The binder covers a largely helical surface of a Litoreibacter chemotaxis protein histidine kinase, where leucines and phenylalanines lie among acidic side chains. Every effect on binding described here is computed, as is every structure, and none is measured.

Target sequence: MLNWSRVAELKDDLGAEDFQEVTALFLEEVEEKLAALGDAPPADDLHFLKGSAANLGFEGFRAMCERMEQMPAAPPVAELHALYQQSKTAFLEGLQT

Starting antibody Fv: VH: EVQLQQSGAELVRPGALVKLSCKASGFSTNFYDIHWVKQRPEQGLELIGWISPDDGETIYDPKFQDKASITADTSSNTAYLQLSSLTSEDTAVYYCARQVVVYLGYWGQGTTLTVSS VL: DIKMTQSPSSMSASLGESVTITCKASRDIGRRLSWYQQKPWKSPKTLIYYANIRVDGVPSRFSGSGSGQDYSLTISSLESDDTATYYCLQGYSDLWTFGSGTKLELK

Numbering runs sequentially along each chain, following no antibody scheme. Binder residues are marked VH or VL, and unmarked residues belong to the target.

Round 1 mutates VH tyrosine 32 to asparagine and VL tyrosine 50 to serine, and is predicted to weaken binding greatly. The CDR-H1 tyrosine lies against Arg6 and hydrogen-bonds to Glu9, while the CDR-L2 tyrosine covers Leu25. Losing both rings may remove too much surface, but the mutant cannot be placed reliably.

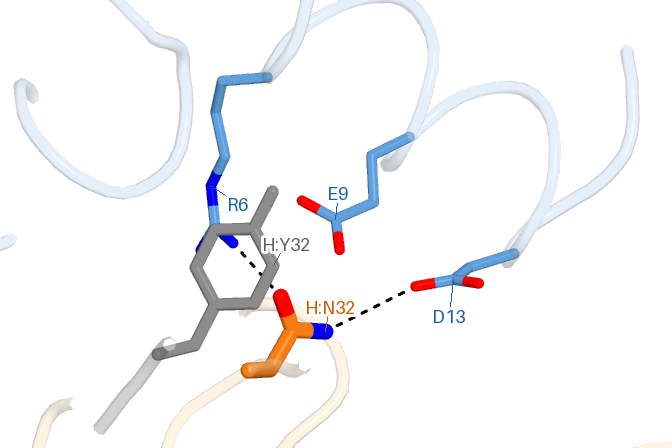
VH tyrosine 32 to asparagine, with the old side chain gray, the new one orange, and target Arg6, Glu9 and Asp13 blue. Throughout, dashed lines are the polar contacts of just the one model drawn; the text goes by what most predictions agree on, which may be fewer bonds.

Round 2, VH valine 101 to isoleucine, is predicted to strengthen binding and gives the new working design. Either CDR-H3 residue rests on Leu10 and Phe26, with a backbone hydrogen bond to Asn55. The extra carbon probably fills this hydrophobic patch better, although VL contacts with Asp18 and Glu21 lapse.

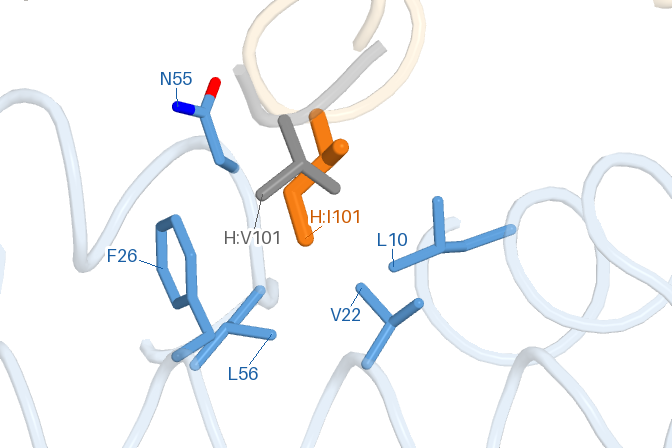
VH valine 101 to isoleucine, with target Leu10, Phe26 and Asn55.

In round 3, VH tyrosine 103 to serine and VL tyrosine 50 to tryptophan are predicted to impair binding. Serine gives up the CDR-H3 contact with Leu14. Tryptophan still meets Leu25, Phe26 and Glu29, but lacks the hydrogen bond tyrosine now makes to Glu29. Either loss could matter.

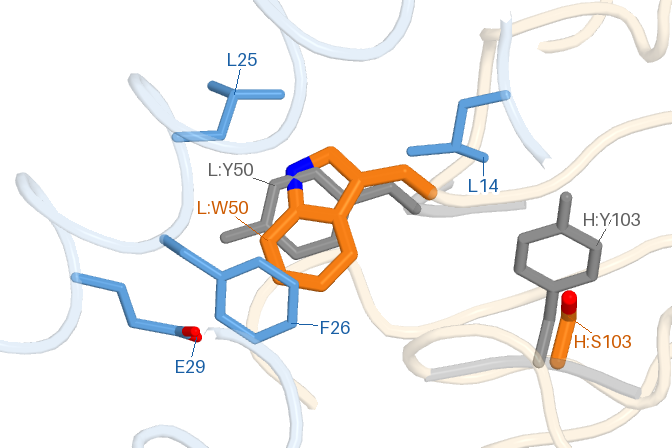
VH tyrosine 103 to serine and VL tyrosine 50 to tryptophan, with target Leu14, Leu25 and Glu29.

Round 4 takes VL isoleucine 53 to proline, which is predicted to weaken binding. Isoleucine only grazes Val22 and Leu25 at this stage, and proline makes no lasting contact. So small a loss explains little; proline may instead strain CDR-L2.

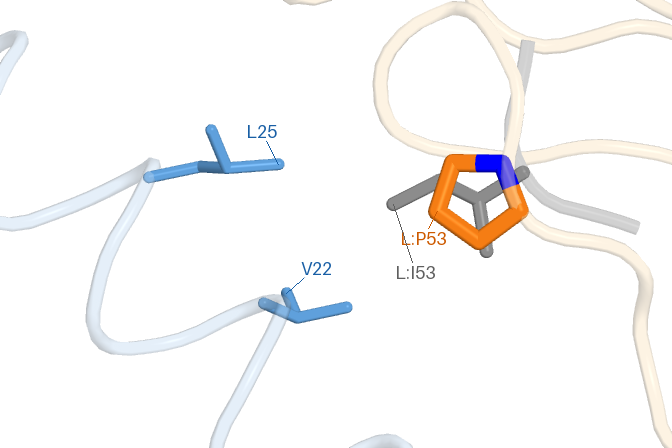
VL isoleucine 53 to proline, with target Val22 and Leu25.

With VH valine 100 to isoleucine in round 5, predicted binding is essentially unchanged. Both CDR-H3 side chains lean on Asp13 and Leu14, so the added carbon finds no new partner. Valine stays.

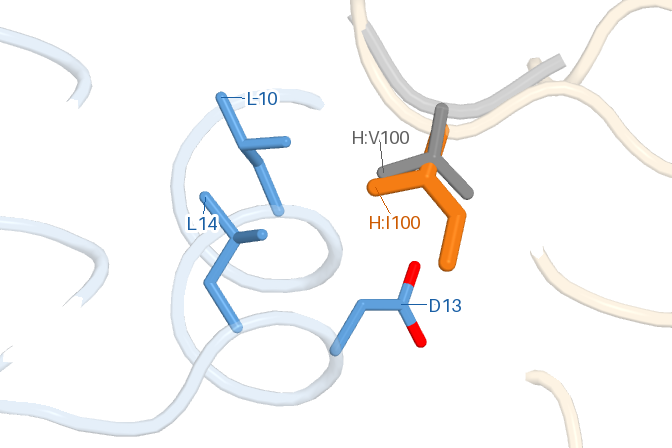
VH valine 100 to isoleucine, with target Asp13 and Leu14.

Round 6 pairs VL arginine 32 to lysine with VL tyrosine 92 to glycine, and is predicted to impair binding severely. The CDR-L1 arginine forms a salt bridge with Glu29, hydrogen-bonds to Ser52 and touches Phe26 and Phe48; the CDR-L3 tyrosine also meets Phe48. Lysine lacks the flat guanidinium group and glycine has no side chain, but without a trustworthy mutant structure the cause stays open.

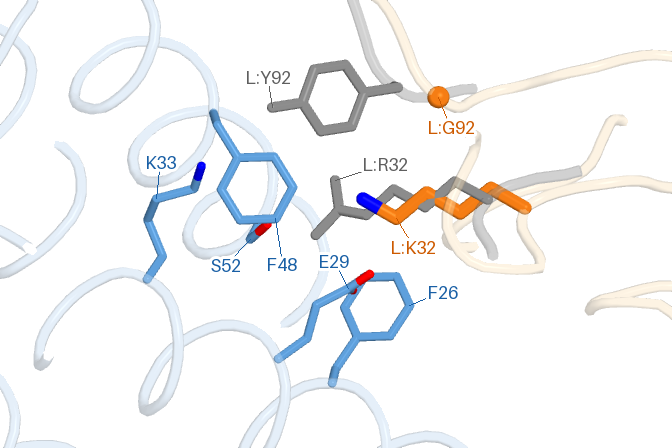
VL arginine 32 to lysine and VL tyrosine 92 to glycine, with target Glu29, Phe48 and Ser52.

In round 7, VH phenylalanine 31 to serine and VH tyrosine 32 to histidine are predicted to improve binding, and both enter the working design. VH Ser31 preserves a backbone hydrogen bond to Arg6. Tyrosine bonds to the backbone of Arg6 and Leu10, whereas histidine bonds to Glu9 while staying against it. Smaller polar residues may suit this charged stretch, though neither mutation is tested alone.

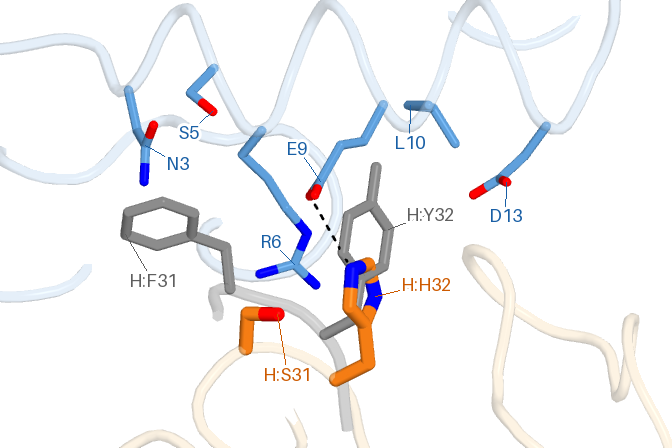
VH phenylalanine 31 to serine and VH tyrosine 32 to histidine, with target Arg6 and Glu9.

Round 8 brings VH tyrosine 103 to phenylalanine and VL tryptophan 96 to phenylalanine, a pair that is predicted to strengthen binding and is carried forward. VH Phe103 still covers Leu14, suggesting the hydroxyl is dispensable. Neither ring at VL 96, in CDR-L3, holds on to the target, so any effect there is probably indirect. Elsewhere, VH Val102 regains Phe26 and VL Tyr49 recovers its hydrogen bond to Asp18.

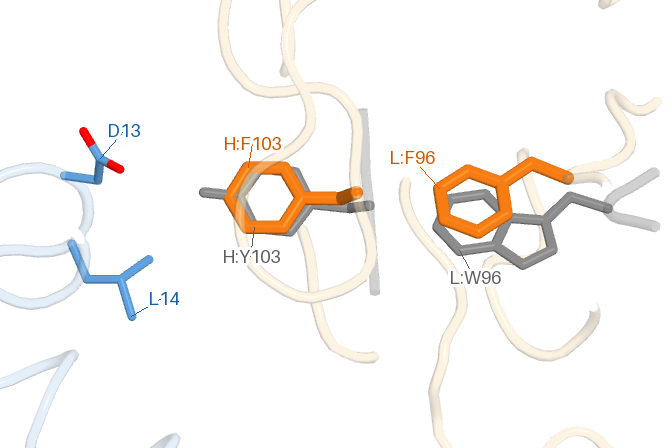
VH tyrosine 103 and VL tryptophan 96, each to phenylalanine, with target Asp13 and Leu14.

Returning VH isoleucine 101 to valine in round 9 is predicted to weaken binding sharply. Valine keeps Phe26 but loses Leu10 and the backbone bond to Asn55. It makes those contacts in the starting design, so the longer side chain may matter more in the altered surroundings.

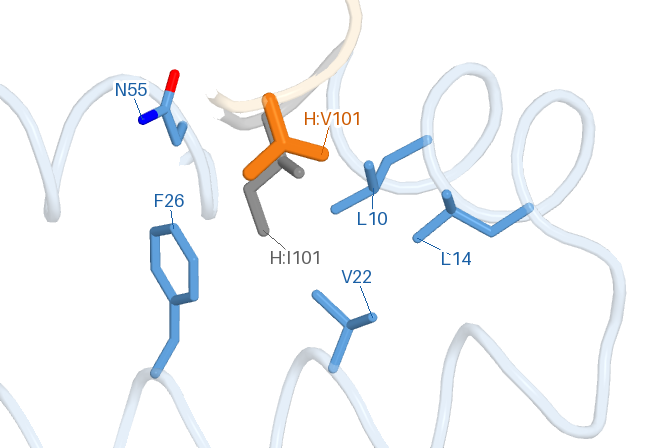
VH isoleucine 101 to valine, with target Leu10, Phe26 and Asn55.

Round 10, VL tyrosine 92 to phenylalanine, is predicted to impair binding. Both rings sit against Phe48, and the contacts do not reveal why the hydroxyl helps.

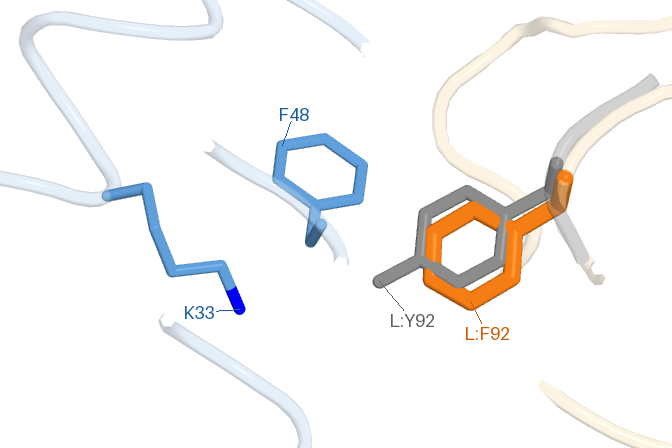
VL tyrosine 92 to phenylalanine, with target Lys33 and Phe48.

Round 11 combines VH proline 53 to tryptophan with VH isoleucine 101 to tyrosine, and is predicted to weaken binding greatly. In CDR-H2, tryptophan loses proline's faint touch on Arg6. VH Tyr101 lies against Val22 and Asn55, abandoning Leu10, Phe26 and the backbone bond, while VH Ser31 and VH His32 release Arg6 and Glu9. The tyrosine may be too bulky, though the tryptophan could also contribute.

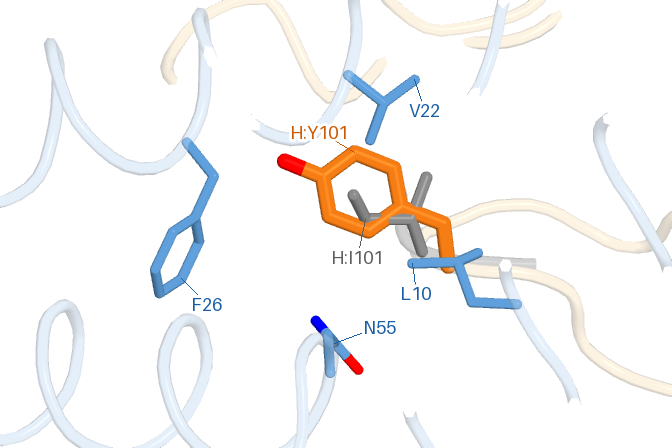
VH isoleucine 101 to tyrosine, with target Leu10, Val22, Phe26 and Asn55.

In round 12, VH arginine 98 to valine and VL isoleucine 53 to leucine are predicted to impair binding heavily. Valine removes the salt bridge from CDR-H3 to Asp13, and leucine merely brushes Glu21, where isoleucine now rests. The lost charge is a plausible cause, but the pair does not isolate it.

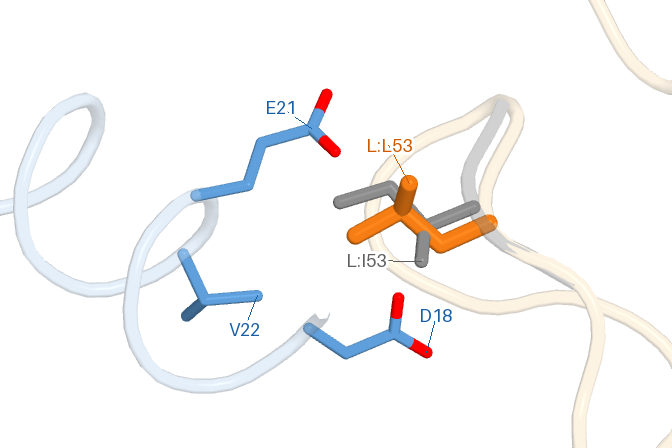
VL isoleucine 53 to leucine, with target Asp18, Glu21 and Val22.

Round 13 mutates VH arginine 98 to asparagine, which is predicted to weaken binding greatly. The shorter, neutral side chain scarcely reaches Asp13, and VH Tyr106 loses its hydrogen bond there too. New bonds from CDR-H1 to Glu9 and Asp13 do not compensate, suggesting that Asp13 needs a positive partner.

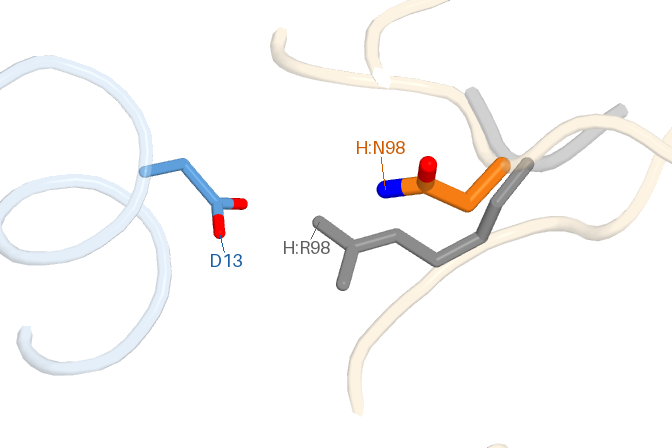
VH arginine 98 to asparagine, with target Asp13.

Together, VL tyrosine 50 to phenylalanine and VL aspartate 94 to threonine in round 14 are predicted to impair binding. Phenylalanine retains Leu25 and Phe26 but has no hydroxyl for Glu29. In CDR-L3, threonine keeps aspartate's hydrogen bond to His47 without the close packing. Either change may be responsible.

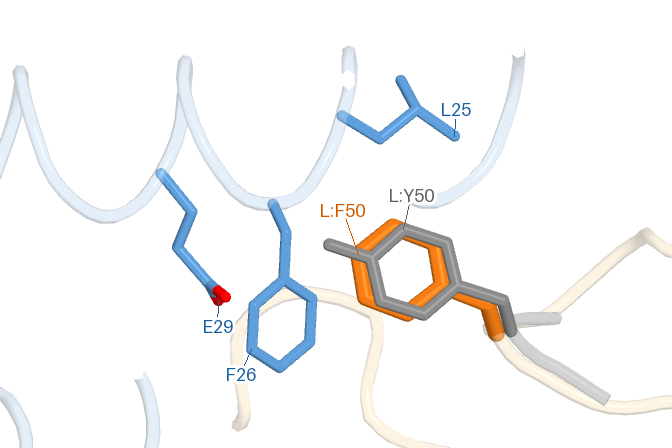
VL tyrosine 50 to phenylalanine, with target Leu25, Phe26 and Glu29.

Round 15, VL tyrosine 92 to tryptophan, is predicted to weaken binding. The larger ring still meets Phe48, while VH Val102 slips from Phe26. Since phenylalanine also falls short here, an aromatic contact alone seems insufficient.

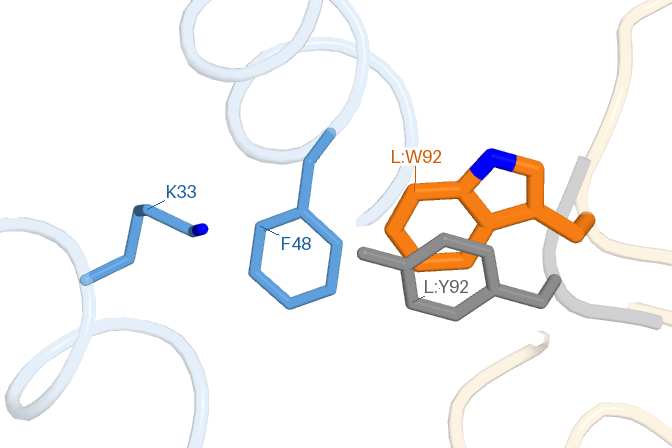
VL tyrosine 92 to tryptophan, with target Lys33 and Phe48.

The best design is the working design from round 8, carrying VH Ser31, VH His32, VH Ile101, VH Phe103 and VL Phe96. It is predicted to bind far better than the starting design, with moderate confidence in the modelled interface.

Final sequence: VH: EVQLQQSGAELVRPGALVKLSCKASGFSTNSHDIHWVKQRPEQGLELIGWISPDDGETIYDPKFQDKASITADTSSNTAYLQLSSLTSEDTAVYYCARQVIVFLGYWGQGTTLTVSS VL: DIKMTQSPSSMSASLGESVTITCKASRDIGRRLSWYQQKPWKSPKTLIYYANIRVDGVPSRFSGSGSGQDYSLTISSLESDDTATYYCLQGYSDLFTFGSGTKLELK

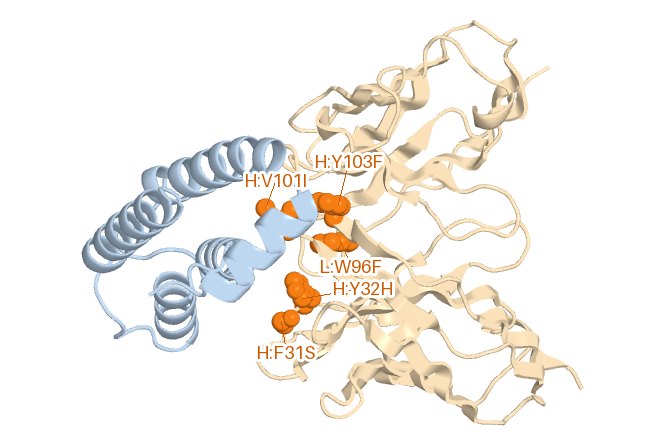
The final complex, target pale blue and binder pale orange, with side chains that differ from the start as orange spheres.

Against this target, the predictions favor a hydrophobic CDR-H3 flanked by partners for the acidic residues. That means isoleucine at VH 101 for Leu10 and Phe26, a ring at VH 103 for Leu14, and arginine at VH 98 for Asp13. Tyrosine is preferred at VL 92, beside Phe48. Paired mutations also suggest keeping VH His32 for Glu9, and VL Arg32 and VL Tyr50 for Glu29; the evidence at VH 103 is likewise paired. The predictions disfavor neutralizing VH 98, shortening VH 101 or placing proline at VL 53, and, less certainly, putting a bulky ring at VH 101 or trading the rings that pack against the target for small side chains.